User: An arginine juts from a helix of the chaperone NapD, from unclassified Nitrospirota, beside a patch of alanines and other nonpolar residues. That surface is the target for a nanobody.

Target sequence: MDISGVLAQVKPEKEKDVLQALRGMAGVEVHEVLPGGKVVLTIDTDTPDDAHDIAAAIRRLPGVLSTDLAFHYFDGDQDGLIDPALVDAFVENERG

Starting nanobody: EVQLVESGGGLVQAGGSLRLSCVASGITISSHDLAWYRQPPGNERDWVATIVRKIEVYADSVKGRFTVSRDNAKNTLYLQMNSLEPEDTATYYCWDHKNDIWGQGTLVTVSS

How should I read the answers?

Model: Every structure and outcome here is a computed prediction, untested by experiment. Numbering runs sequentially along each chain, without an antibody scheme. Each design is compared with the parent, the best design so far.

User: The binder's Thr50, in CDR2, grazes the target's Arg60. Is Thr50Gln likely to make it stickier?

Model: No, likely far less sticky. No reliable pose emerges, so contacts cannot explain it; perhaps the longer side chain lacks room.

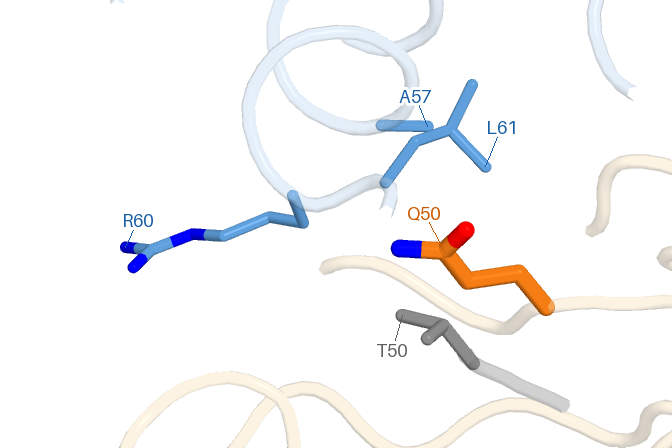
Thr50Gln near the target's Ala57, Arg60 and Leu61, with the old side chain gray, the new one orange and target residues blue. The close-ups each come from a single predicted structure, whose polar contacts are dashed; the discussion ignores those that don't recur across predictions.

User: Ile55, in CDR2, rests on the target's Asp53, Ile54 and Ala57. Would Ile55Tyr bind less well than the parent?

Model: Yes, far less well by prediction, with no dependable pose. The ring may not fit this arrangement of the loop.

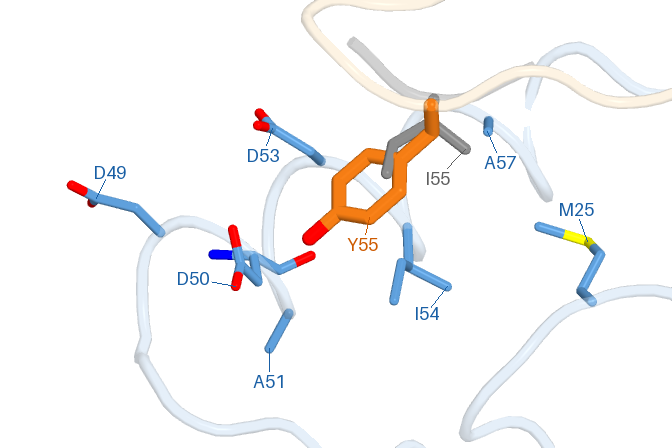
Ile55Tyr, laid onto the parent's pose, near the target's Asp53, Ile54 and Ala57.

User: His97, in CDR3, lies against the target's Arg60. Does His97Tyr raise, lower or preserve predicted binding?

Model: It raises it, and this becomes the parent. Tyr97 also lies against Arg60, where its larger ring may offer the arginine a better surface in this pose.

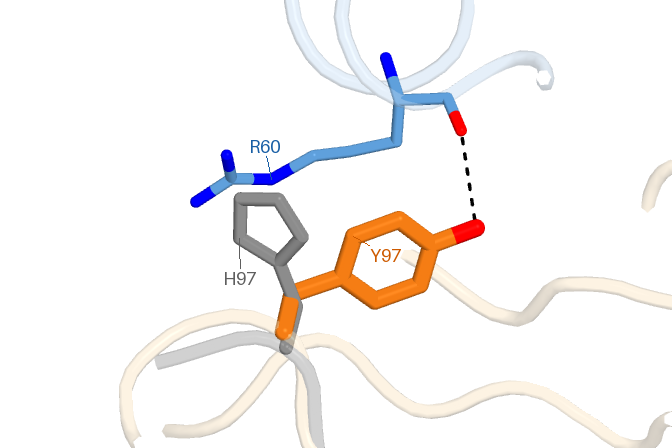
His97Tyr beside the target's Arg60.

User: Arg53, in CDR2, touches the target's Asp53 and forms a salt bridge with it. Is binding enhanced by Arg53Trp?

Model: No, it is predicted to be diminished. Trp53 hydrogen-bonds to Asp53 and contacts it, Ala56 and Ala57, but the salt bridge goes. The pose shifts, taking the binder's framework Trp47 from the target's Leu61 and Pro62 to Asp17 and Gln20. Here the gains apparently fail to cover the losses.

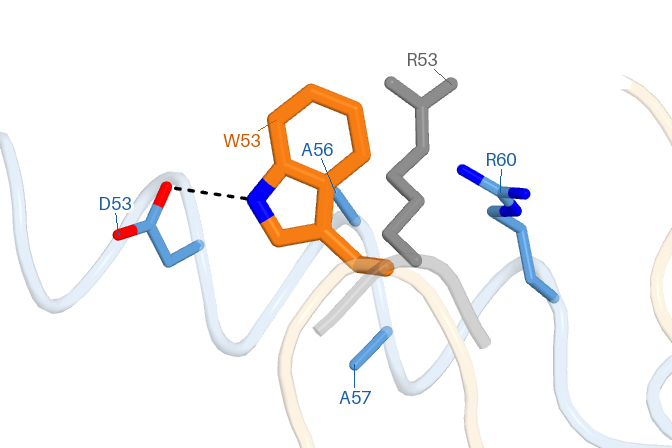
Arg53Trp near the target's Asp53, Ala56, Ala57 and Arg60, with the old binder laid onto the new pose.

User: With Tyr97 in place, is binding better after Ile55Tyr, which replaces the isoleucine on the target's Asp53, Ile54 and Ala57?

Model: No, it is predicted to be far worse, again without a trustworthy pose. Tyr97 does not rescue it.

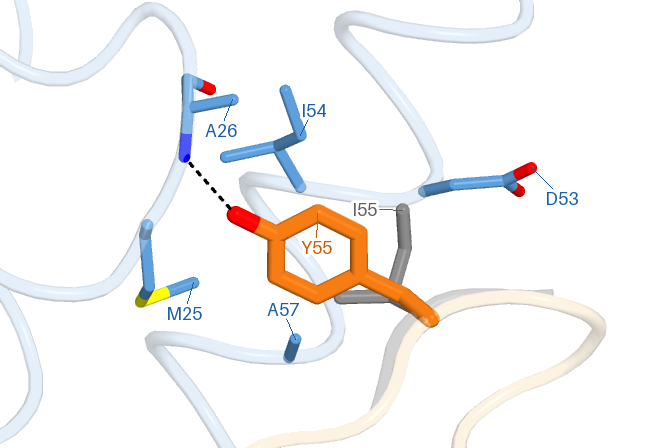
Ile55Tyr near the target's Met25, Ala26, Asp53, Ile54 and Ala57.

User: Val52, in CDR2, nestles against the target's Ala56, Ala57 and Arg60. Should Val52Asp go into affinity maturation?

Model: No; it seems to undermine predicted binding badly, leaving no convincing pose. Despite the nearby arginine, burying a charge against alanines is probably costly.

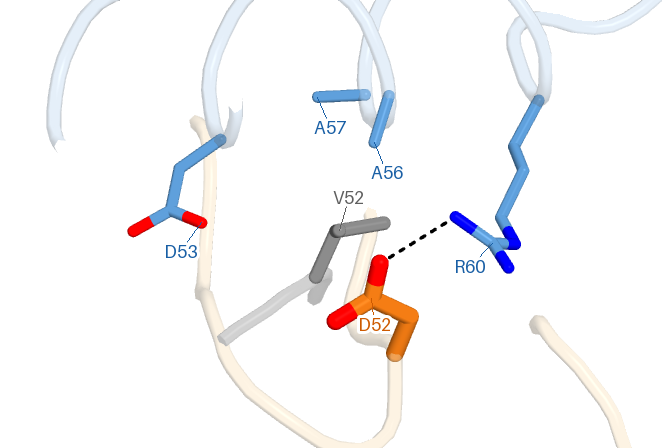
Val52Asp near the target's Asp53, Ala56, Ala57 and Arg60.

User: Tyr97 leans on the target's Arg60. Is Tyr97Leu likely to make the binder stickier?

Model: No, likely far less sticky, and the pose becomes uncertain. This parent may depend on a flat ring against the arginine.

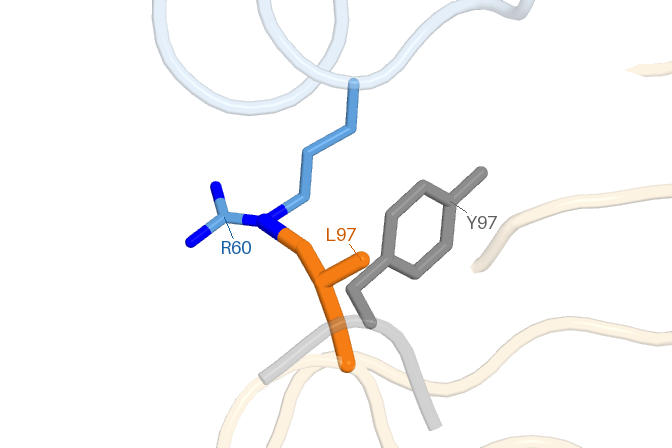
Tyr97Leu beside the target's Arg60.

User: Asp33, in CDR1, forms a salt bridge with the target's Arg60, as Arg53 does with its Asp53. Would Asp33Asn/Arg53Tyr bind less well?

Model: Yes, far less well in the model, which finds no reliable pose. Removing the charges behind both bridges is a plausible cause, but neither substitution can be blamed alone.

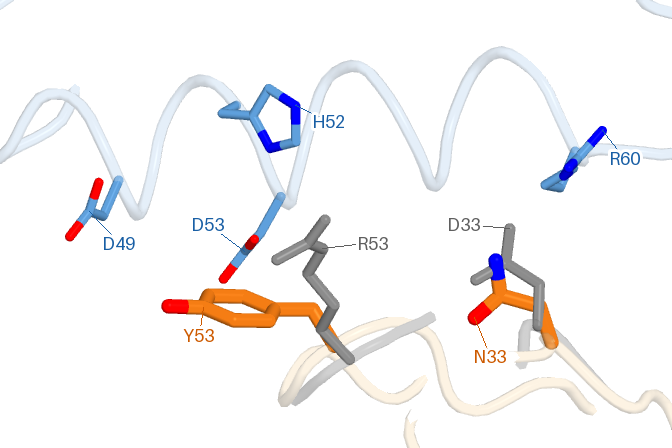
Asp33Asn/Arg53Tyr, laid onto the parent's pose, near the target's Asp53 and Arg60.

User: Arg53 pairs with the target's Asp53, while Ile55 touches Asp53, Ile54 and Ala57. What does Arg53Trp/Ile55Tyr do to predicted binding?

Model: It raises it, giving a new parent, although each substitution alone lowered it. The pose shifts: Trp53 covers Asp53, Ile54 and Ala57, the patch Ile55 held. Tyr55 contacts Met25, Ile54 and Ala57 and hydrogen-bonds to the backbone of Ala26. The binder's Trp47 trades Leu61 and Pro62 for Asp17. Plausibly the tryptophan moves the binder to where the tyrosine fits, and the tyrosine makes that move worthwhile.

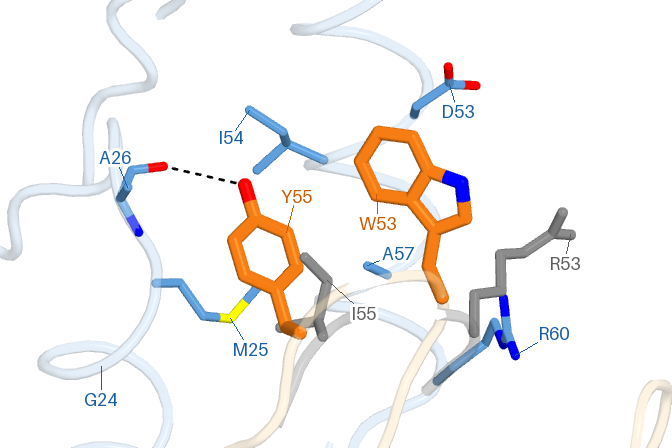
Arg53Trp/Ile55Tyr near the target's Met25, Ala26, Asp53, Ile54 and Ala57, with the old binder laid onto the new pose.

User: Tyr97 now touches the target's Arg60, Leu61 and Pro62 and hydrogen-bonds to the Arg60 backbone. Is binding enhanced by Tyr97Ile?

Model: Yes, the prediction is enhanced, and this becomes the parent. Ile97 touches only Pro62, which the binder's Trp95 now reaches too. In the shifted pose, a smaller nonpolar side chain may let CDR3 settle on the proline, outweighing the lost hydrogen bond.

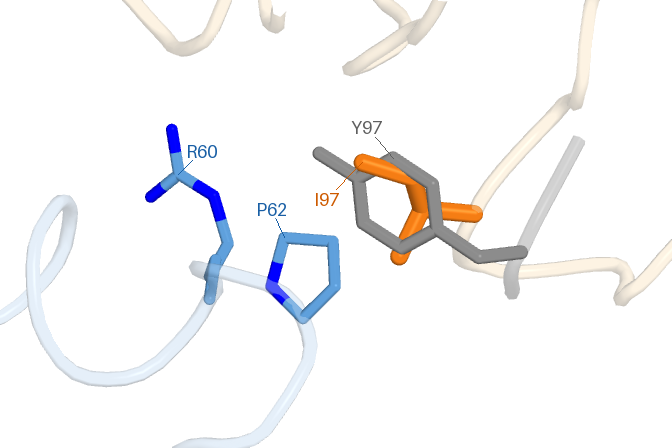
Tyr97Ile near the target's Arg60 and Pro62, with the old binder laid onto the new pose.

User: Val57, in CDR2, sits on the target's Ala21 and Gly24. Is binding better after Val57His, or not?

Model: It is predicted to be far worse, with no credible pose. Alanine and glycine allow a close approach, which probably leaves little space for a polar ring.

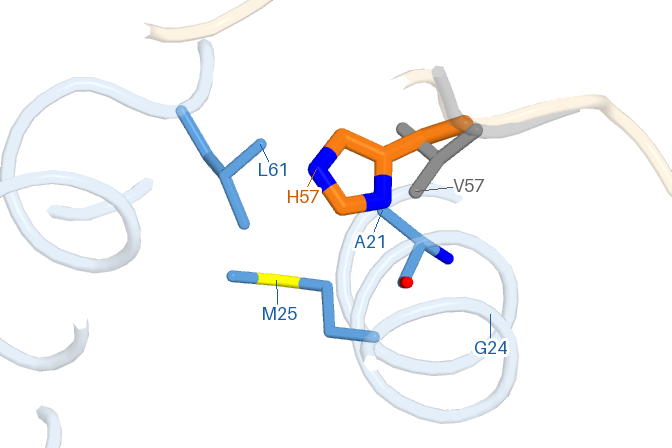
Val57His, laid onto the parent's pose, near the target's Ala21, Gly24, Met25 and Leu61.

User: Tyr55 contacts the target's Met25, Ala26, Ile54 and Ala57 and bonds to the Ala26 backbone. Does Tyr55Arg belong in affinity maturation?

Model: No; predicted binding falls sharply. Arg55 keeps only Ile54, while the binder's Trp53 loses Ile54 and its Val57 loses Gly24. A flexible, charged chain seems a poor filler for this largely nonpolar spot.

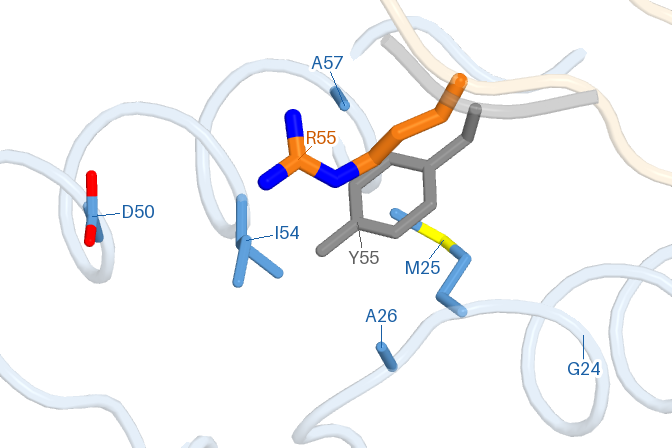
Tyr55Arg near the target's Met25, Ala26, Ile54 and Ala57.

User: Asp33 pairs with the target's Arg60, and Ile97 touches its Pro62. Is Asp33Glu/Ile97Val likely to be stickier?

Model: No, likely less sticky. Glu33 keeps the salt bridge and Val97 still touches Pro62, so the contacts explain little, and either substitution could be responsible.

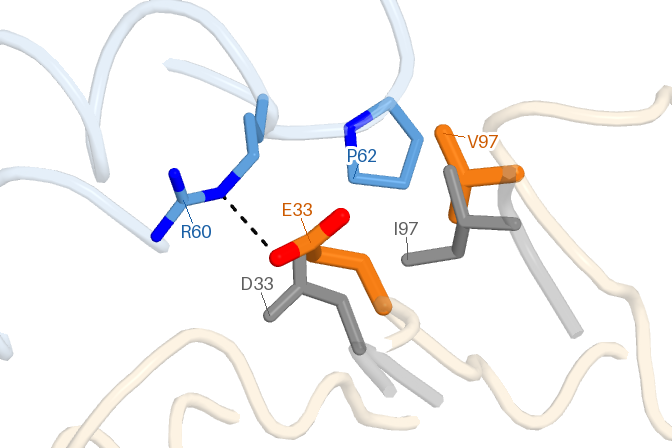
Asp33Glu/Ile97Val near the target's Arg60 and Pro62.

User: Would Tyr55Leu, replacing the ring that meets the target's Met25, Ala26, Ile54 and Ala57, bind less well?

Model: Yes, less well by prediction. Leu55 keeps Met25 and Ala57 but loses Ile54 and the hydrogen bond to Ala26. The binder's Trp53 slides from Ile54 toward Ala56 and Arg60. Nonpolar character alone apparently cannot replace tyrosine's reach and hydroxyl.

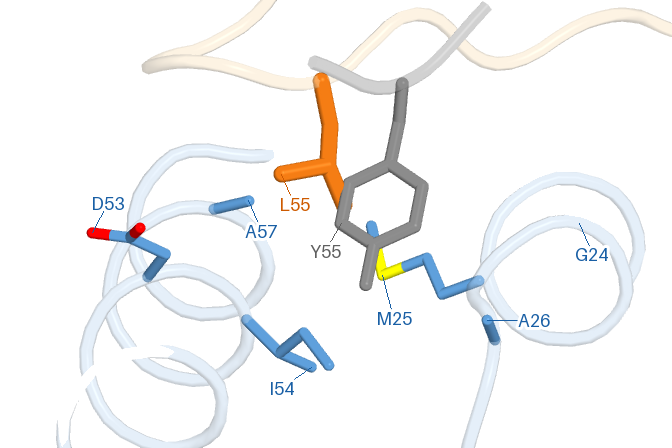
Tyr55Leu near the target's Met25, Ala26, Ile54 and Ala57.

User: Ala59, in CDR2, brushes the target's Gln20, and Ile97 rests on its Pro62. Does Ala59Ser/Ile97Leu raise, lower or preserve predicted binding?

Model: It roughly preserves it, so the parent stays. Ser59 remains marginal and Leu97 touches Pro62. Leucine's earlier failure here may reflect the old pose, in which this position faced Arg60.

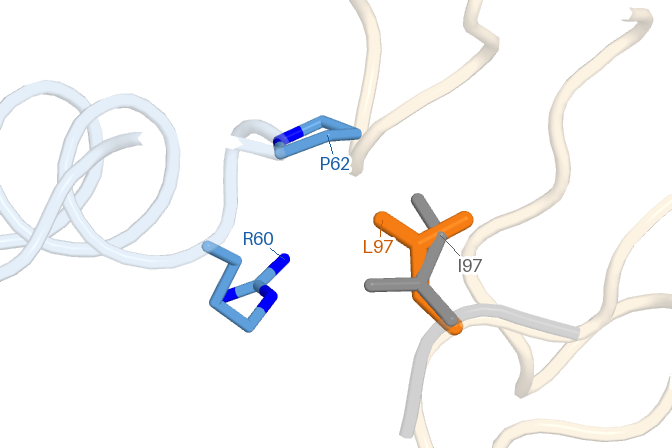
The Ile97Leu part of Ala59Ser/Ile97Leu, near the target's Arg60 and Pro62.

User: Thr50 now skims the target's Leu61 and Pro62, while Tyr55 holds Met25, Ala26, Ile54 and Ala57. Is binding enhanced by Thr50Tyr/Tyr55Pro?

Model: No, it is predicted to be greatly diminished. Tyr50 gains contact with Ala21, Leu61 and Pro62, but Pro55 holds nothing steadily. Losing Tyr55 is a likely cause, though the pair leaves each substitution's share unknown.

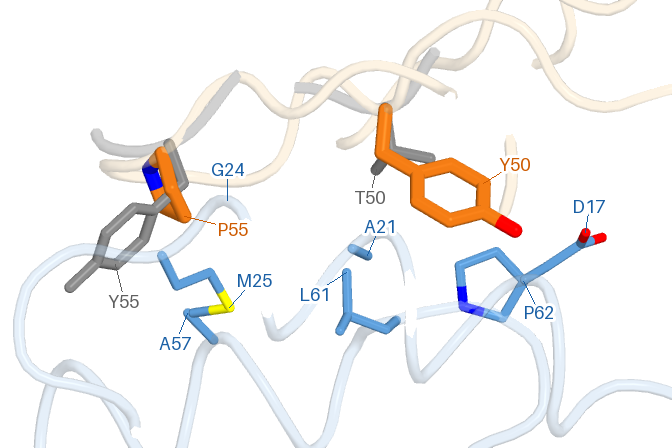
Thr50Tyr/Tyr55Pro near the target's Ala21, Met25, Ala57, Leu61 and Pro62.

User: Is binding better after Tyr55Val, which swaps out the tyrosine spanning the target's Met25, Ala26, Ile54 and Ala57?

Model: No, it is far worse in the model, with no settled pose. Valine is probably too short to span that gap, and it has no hydroxyl.

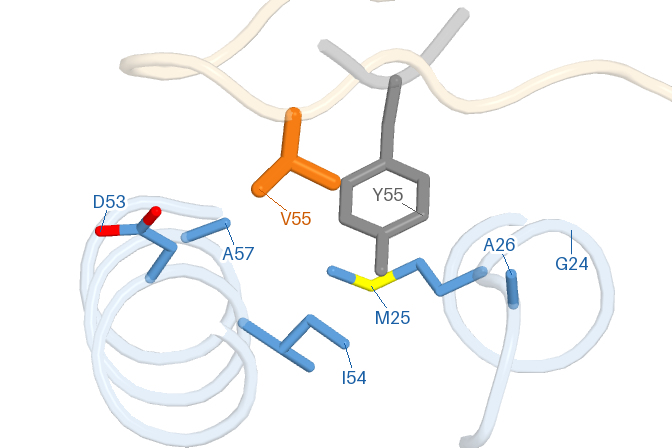
Tyr55Val near the target's Met25, Ala26, Ile54 and Ala57.

User: Tyr58, in CDR2, hardly reaches the target's Gln20. Should Tyr58Phe go into affinity maturation?

Model: It is optional; predicted binding seems unaffected, and the parent stays. Phe58 is equally peripheral, suggesting the hydroxyl contributes little.

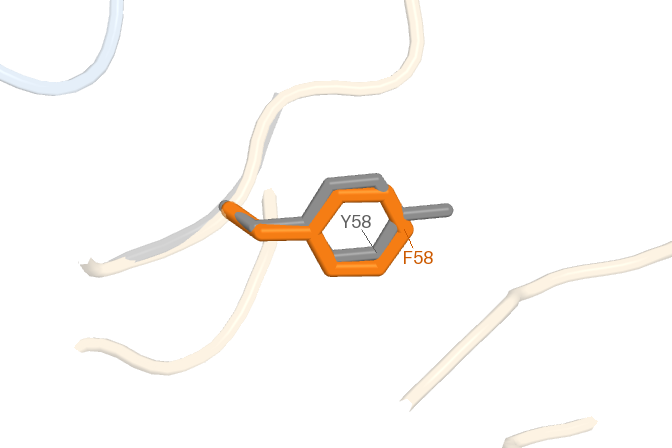
Tyr58Phe, with no target residue close enough to be drawn.

User: Which design comes out best overall?

Model: Arg53Trp/Ile55Tyr/His97Ile, which is predicted to bind far better than the start, with a confidently modelled interface.

Final nanobody: EVQLVESGGGLVQAGGSLRLSCVASGITISSHDLAWYRQPPGNERDWVATIVWKYEVYADSVKGRFTVSRDNAKNTLYLQMNSLEPEDTATYYCWDIKNDIWGQGTLVTVSS

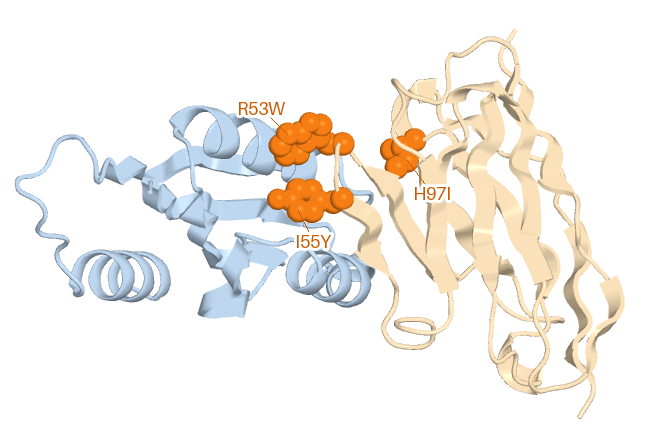
The final complex, with the target pale blue, the binder pale orange and side chains that differ from the start as orange spheres.

User: What does this target want from a binder?

Model: The predictions favor an aromatic pair in CDR2, introduced together: Trp53 over the target's Asp53, Ile54 and Ala57, and Tyr55 against Met25 and bonded to the Ala26 backbone. They favor small nonpolar residues nearby, with Val52 on the target's Ala57 and Arg60, and Val57 on Ala21 and Gly24. In this pose, the target's Pro62 suits isoleucine, or perhaps leucine, at binder position 97, alongside Trp95.

The modelled interface also has acids meeting the target's arginines, Asp33 with Arg60 and framework Asp60 with Arg23, while the binder's Trp47 rests on Asp17 and Ala21. None of those binder residues is varied alone. Binder positions 58 and 59 appear to tolerate modest changes.

The predictions argue against aspartate at binder position 52, histidine at 57, glutamine at 50, shorter or charged replacements for Tyr55, and adding either half of the aromatic pair without the other.